The target was an endonuclease from the Terrabacteria group, or possibly a single domain of it.

Target sequence: MTPWERKLWYEYLRFRPEHFRRQKPIGEYIADFSSEQAKLIIELDGGGHYSEQQRSADELRTGELEKEGFTVLRFSNYDVDCNFEGVCRAIESAIA

Starting minibinder sequence: SAEEERRDILRRMKRWLRKYRETVPSLIQDFVESAAEAEAAGDEEELEFIERDFREDMRDQAQSLPRQGRTFRERLREVAERERRQQ

All structures and outcomes described here came from computational prediction, not laboratory measurement.

## Mutant 1: F72L

The substitution F72L replaced an aromatic residue in the binder's second helix that lay against E28, in a target loop. The mutant scored level with the parent sequence (the best design so far, here the starting one), which was retained. L72 made no persistent target contact, suggesting that the ring had contributed little.

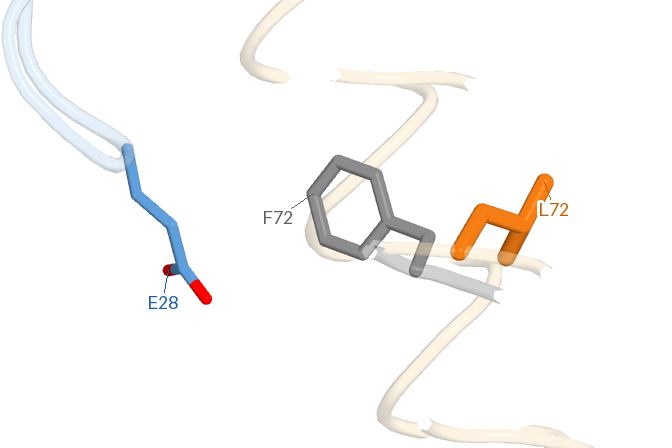
F72L beside target E28, with the old side chain in gray, the new one in orange and the target in blue. Dashes in these pictures mark polar contacts in a single prediction; the text goes by what most predictions agree on, which may be fewer bonds.

## Mutant 2: E37K and E56V

E37, in the first helix, had no regular target contact, while E56, in the second, rested against R21 on a target strand. With E37K and E56V together, predicted affinity was essentially unchanged, and neither was kept. K37 remained uninvolved and V56 still touched R21. Binder D53 gained a salt bridge to R21 while binder D30 lost one to target R6, changes that may have offset each other.

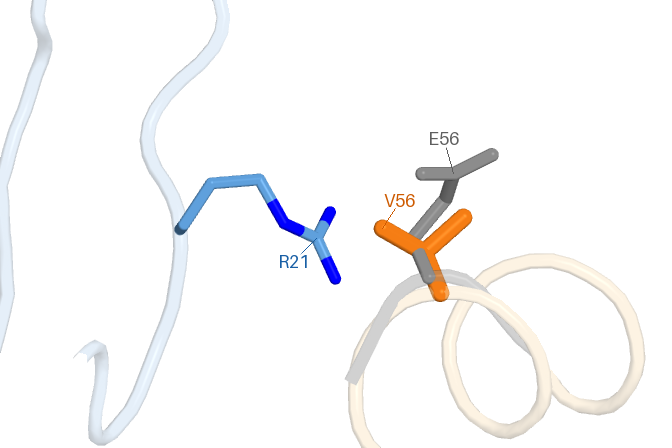
E56V next to target R21.

## Mutant 3: D30A, S34A, D60S and R75E

This mutant combined D30A, S34A, D60S and R75E. In the first helix, D30 had formed salt bridges with target R6 and R22 and touched M1, and both D30 and S34 had hydrogen-bonded to target Y10. In the second, D60 had paired with target R21 and R75 with target E28.

The mutant scored below the parent sequence and was discarded. The alanines kept only nonpolar contacts, S60 just grazed target K24, and E75 placed a negative charge near E28. A new bridge from binder E33 to R6 apparently could not offset so many lost polar interactions, although no single substitution could be blamed.

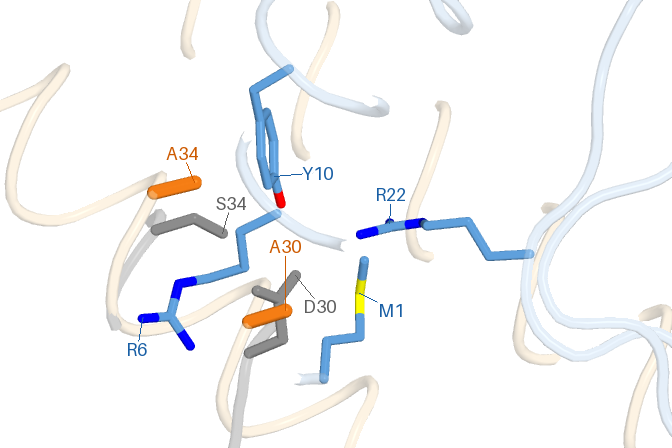
D30A and S34A with target M1, R6, Y10 and R22.

## Mutant 4: T23M and D30F

T23M lengthened a first-helix residue that lay against target Q23, and D30F replaced the aspartate held between target R6, Y10 and R22. Predicted affinity decreased sharply, and the parent sequence stood. The mutant could not be placed reliably on the target. A bulky, uncharged ring probably suited the two arginines poorly, but T23M may also have contributed.

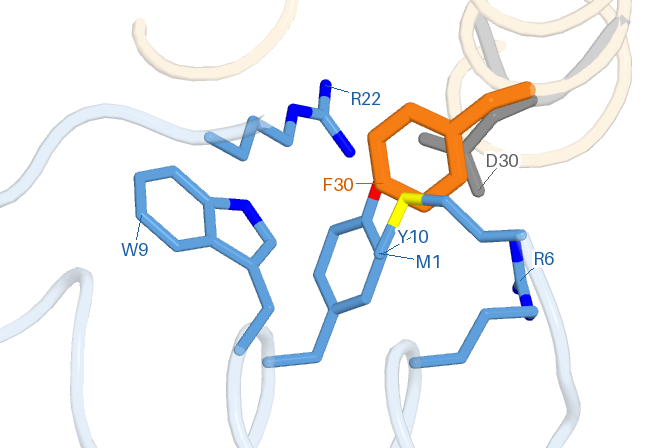
D30F, superimposed on the parent's pose, with target M1, R6, W9, Y10 and R22.

## Mutant 5: D57T and R75I

D57T and R75I each removed a charge from the second helix, where D57 had bridged to target R21 and R22, and R75 to target E28. This pair scored far below the parent sequence and was dropped. No dependable binding mode emerged. Neither threonine nor isoleucine can form a salt bridge, so lost charge pairing was a plausible cause.

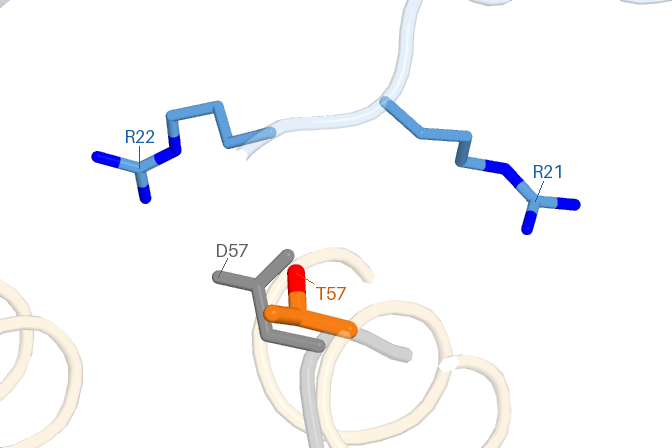
D57T beside target R21 and R22.

## Mutant 6: R12H

Binder R12, early in the first helix, had formed a salt bridge with target E28. R12H decreased predicted affinity and was not adopted. The histidine still touched E28 and hydrogen-bonded to it, but a shorter, mostly neutral side chain was probably a weaker partner for the carboxylate. Binder K19 also came near the similarly charged target R61.

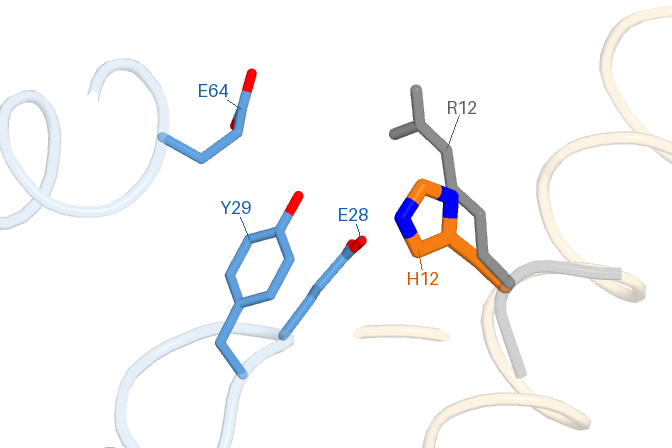
R12H with target E28, Y29 and E64.

## Mutant 7: D30V

D30V altered only the aspartate that engaged target M1, R6, Y10 and R22. The mutant scored below the parent sequence, which remained in place. Valine kept just the contact with M1, and binder D57 lost its bridge to target R21, although binder E33 gained one to R6. This isolated substitution suggested that the site needed a carboxylate, able both to pair with arginines and to accept the tyrosine's hydrogen bond.

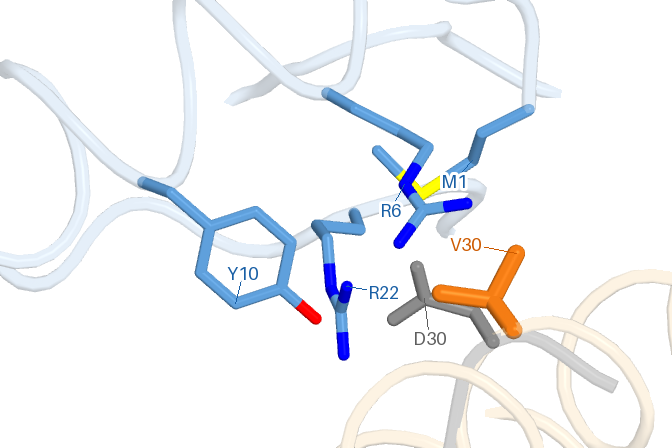
D30V among target M1, R6, Y10 and R22.

## Mutant 8: E45R and R75E

E45R and R75E reversed two charges in the second helix. E45 had no consistent target contact, whereas R75 had paired with target E28. Predicted affinity increased, and the mutant became the parent sequence.

The contacts did not explain the gain. R45 stayed off the target, E75 sat near the like charge of E28, and binder D57 lost its bridge to target R21, while binder Q68 newly touched E28. The salt bridge at position 75 thus appeared dispensable.

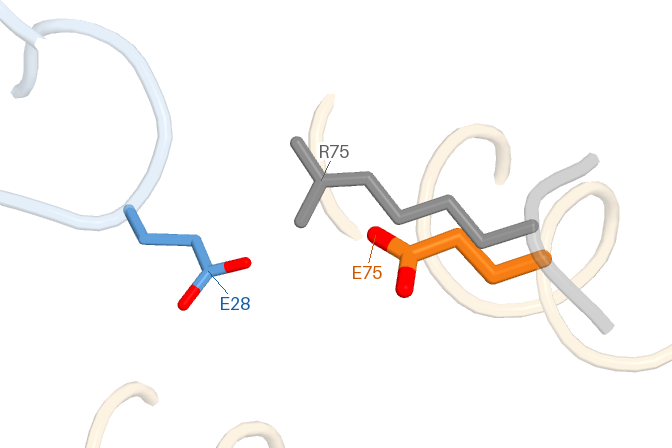
R75E near target E28.

## Mutant 9: E33D, D53Y, R59K and F72L

E33D, D53Y, R59K and F72L were introduced together. E33 had skimmed target R6, D53 had paired with R14 on a target helix, R59 had sat near target R21, and F72 had lain against target E28. The combination scored below the parent sequence and was set aside.

Y53 rested on target W9 without the salt bridge, and the other three new residues made no lasting target contact. Losing the acid facing R14 was the likeliest cause, though it was not tested alone.

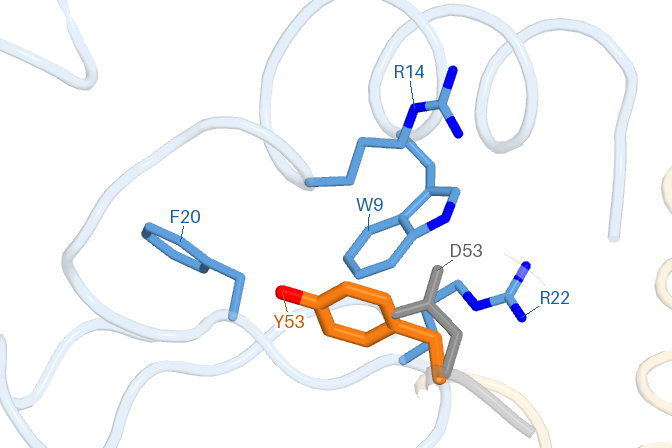
D53Y with target W9, R14, F20 and R22.

## Mutant 10: Q61M

Q61M replaced a second-helix glutamine that hydrogen-bonded to the backbone of target Q23 and touched P25. Predicted affinity held steady, so the parent sequence was kept. Methionine gave up the hydrogen bond but stayed against P25, while binder T23 and D30 gained contacts with target I30 and M1, respectively. Nonpolar contact may have compensated for the lost bond.

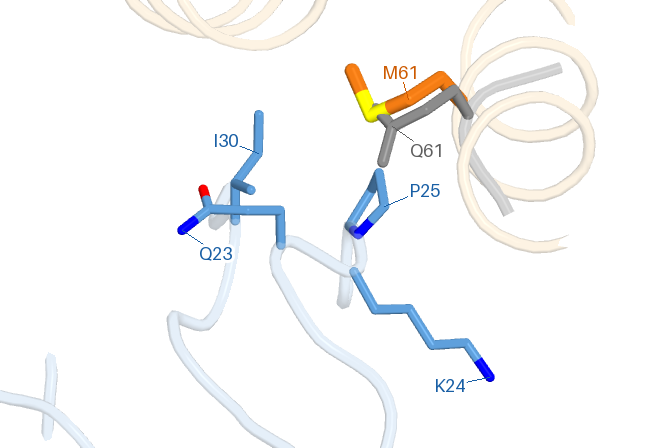
Q61M with target Q23, K24, P25 and I30.

## Mutant 11: E46R and D53F

Binder E46 and D53 had both formed salt bridges with target R14. The mutant carrying E46R and D53F scored far below the parent sequence and was rejected. Its position on the target was uncertain, probably because R14 had lost both acidic partners and one had become a potentially repulsive arginine.

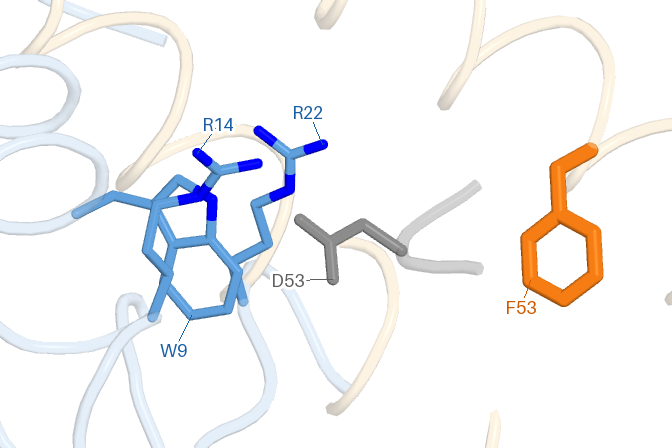
D53F, overlaid on the parent's pose, with target W9, R14 and R22.

## Mutant 12: L27F and D53G

L27F enlarged a first-helix leucine that lay against target R22 and Q23, while D53G removed a side chain paired with target R14. A large decrease in predicted affinity followed, and neither was carried forward. No well-defined complex was obtained. The ring may have crowded the target strand, and glycine, besides lacking a charge, may have weakened the second helix.

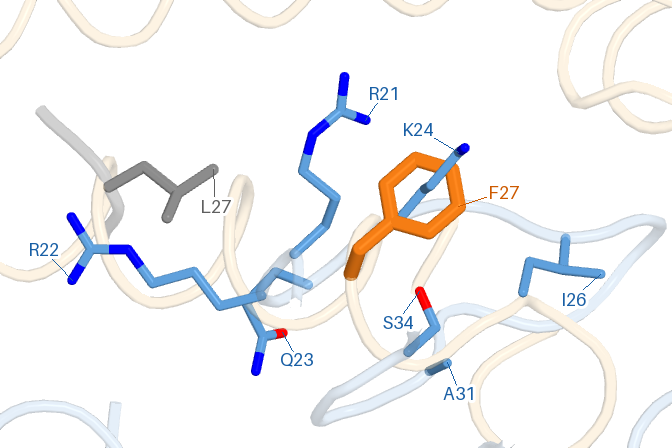
L27F, placed in the parent's pose, with target residues including R21, R22, Q23 and K24.

## Mutant 13: Y20G, L27F, S64R and Q68M

This mutant carried Y20G and L27F in the first helix and S64R and Q68M in the second. On the target, Y20 had brushed I30, L27 had contacted R22 and Q23, S64 had touched P25, and Q68 had met E28. It scored far below the parent sequence and was abandoned. Without a reliable modelled arrangement the cause remained unclear, although the recurrence of L27F again raised the possibility of crowding.

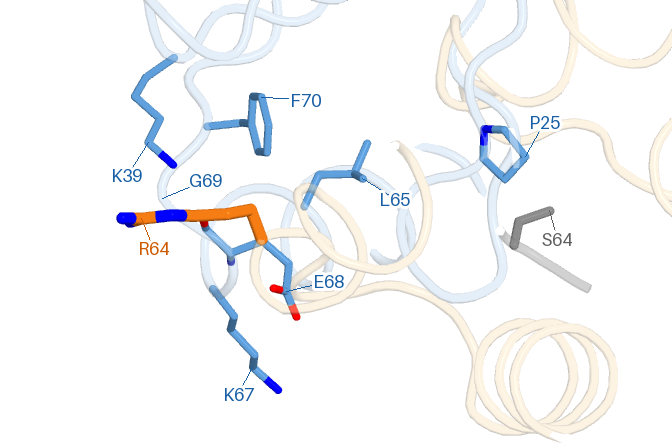
S64R, superimposed on the parent's pose, with target P25 and surrounding residues including K39, L65 and F70.

## Mutant 14: D53E

D53E lengthened the acid paired with target R14 by one methylene group. Predicted affinity increased, making this mutant the parent sequence. E53 kept the salt bridge and also lay against target W9, although binder E56 lost its contact with target R21. Glutamate probably succeeded by offering both charge and reach: tyrosine had reached W9 without a charge, and phenylalanine and glycine were also uncharged.

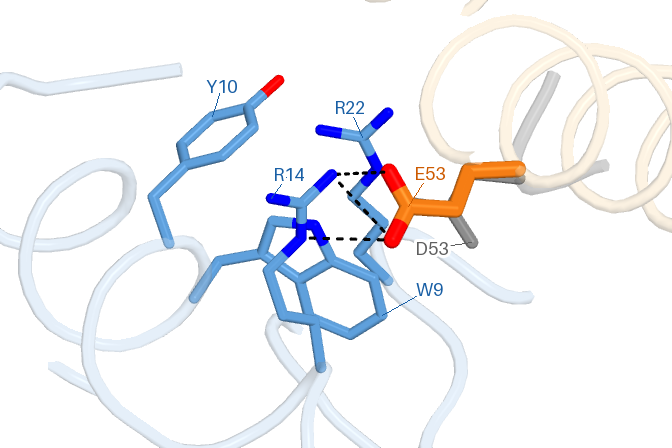
D53E with target W9, Y10, R14 and R22.

## Mutant 15: W16L and E33R

W16L and E33R both fell in the first helix, where W16 had rested on target E28 and E33 now had no stable target contact. The mutant scored above the parent sequence and replaced it.

L16 still touched E28, and R33 lay against target R6 despite their like charges. Binder Y20 gained contact with target P25, D30 touched target M1, and S34 hydrogen-bonded to R6. The helix may have settled more snugly, but neither substitution could be credited alone.

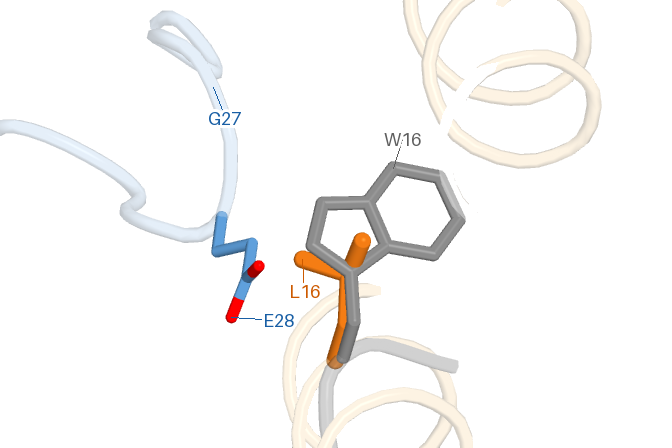
W16L beside target G27 and E28.

## Mutant 16: Y20K and T71V

Y20K replaced the tyrosine resting on target P25, and T71V changed a second-helix residue with no sustained target contact. The mutant scored about the same as the parent sequence and was not taken further. K20 only grazed target P25 and I30, V71 stayed clear, and binder D57 lost its close fit against target R22. The ring at position 20 seemed inessential.

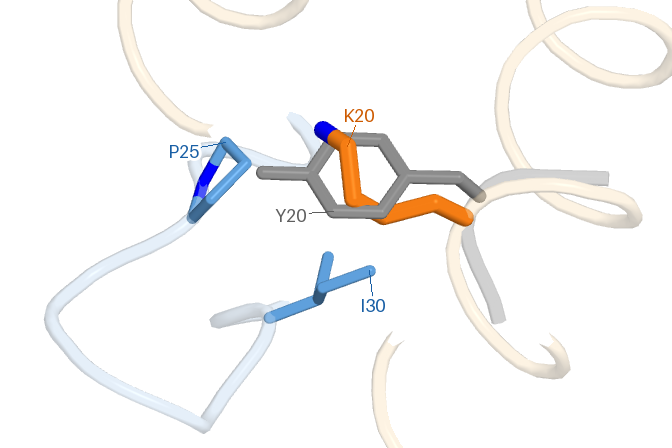
Y20K near target P25 and I30.

## Mutant 17: S26A, F49R, S64G and E75K

S26A in the first helix accompanied F49R, S64G and E75K in the second. S26 had hydrogen-bonded to the backbone of target M1, F49 had brushed target R14, S64 had touched target P25, and E75 had sat near target E28. Predicted affinity increased, and all four entered the parent sequence.

K75 formed a salt bridge with E28, binder L16 gained contacts with target Y29 and I30, and binder Y20 also reached I30. These gains plausibly outweighed the faint contacts left by A26 and G64 and the placement of R49 near the positive R14, though individual contributions were unresolved.

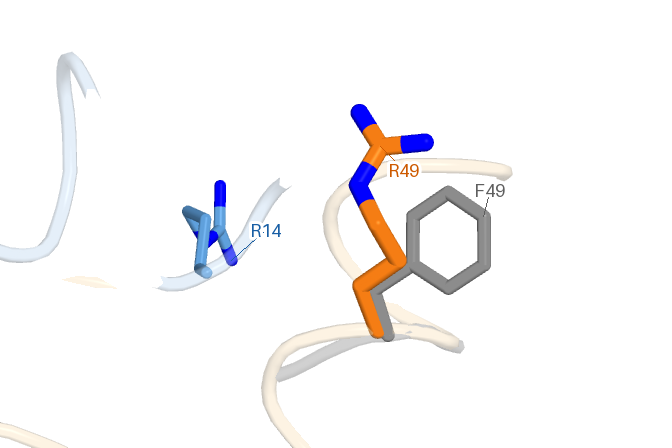
F49R beside target R14.

## Mutant 18: D30F and E46T

D30F and E46T removed two acids: D30 had engaged target R6, Y10 and R22, and E46 had paired with target R14. The mutant scored far below the parent sequence and was discarded. As with the earlier D30F mutant, no convincing complex was predicted, consistent with the target's arginines needing acidic partners.

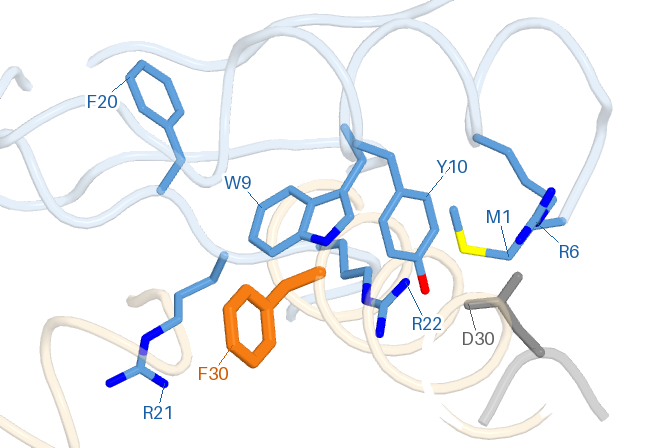
D30F, overlaid on the parent's pose, with target residues including R6, Y10 and R22.

## The best design and the target's preferences

Mutant 17 was the best design overall, scoring far above the start with a confidently predicted interface. It carried W16L, S26A, E33R, E45R, F49R, D53E, S64G and R75K.

Final sequence: SAEEERRDILRRMKRLLRKYRETVPALIQDFVRSAAEAEAAGDERELERIEREFREDMRDQAQGLPRQGRTFREKLREVAERERRQQ

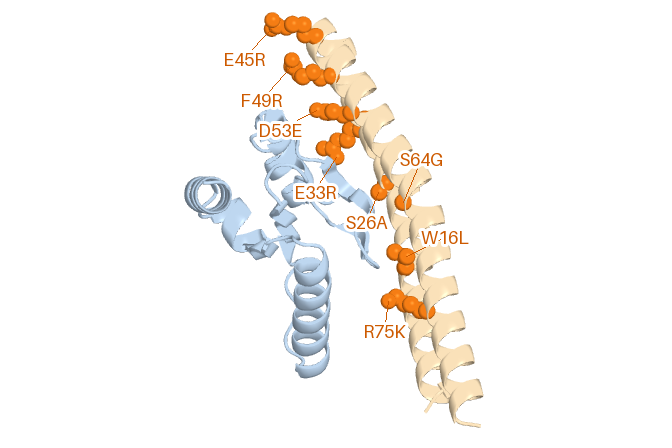
The final complex, with the target in pale blue, the binder in pale orange and side chains differing from the start as orange spheres.

The predictions chiefly favored acidic binder residues facing the target's arginines. D30 served R6 and R22 and, with binder S34, hydrogen-bonded to Y10. E46 and E53 paired with R14, with glutamate preferred to aspartate at 53, where it also reached W9. D57 and D60 paired with R22 and R21, although the evidence for these two, as for E46, came only from combined substitutions.

At target E28, the predictions preferred arginine to histidine at binder position 12; K75 added a bridge, but a positive charge there was not essential. Binder L16, Y20, T23 and L27 supplied close contacts along target Q23, P25, Y29 and I30, while positions 20, 56, 61 and 72 tolerated the replacements tried. The predictions argued against removing the acids at 30 and 53, reversing the charge at 46, and introducing aromatic rings at 30, 53 or, less certainly, 27.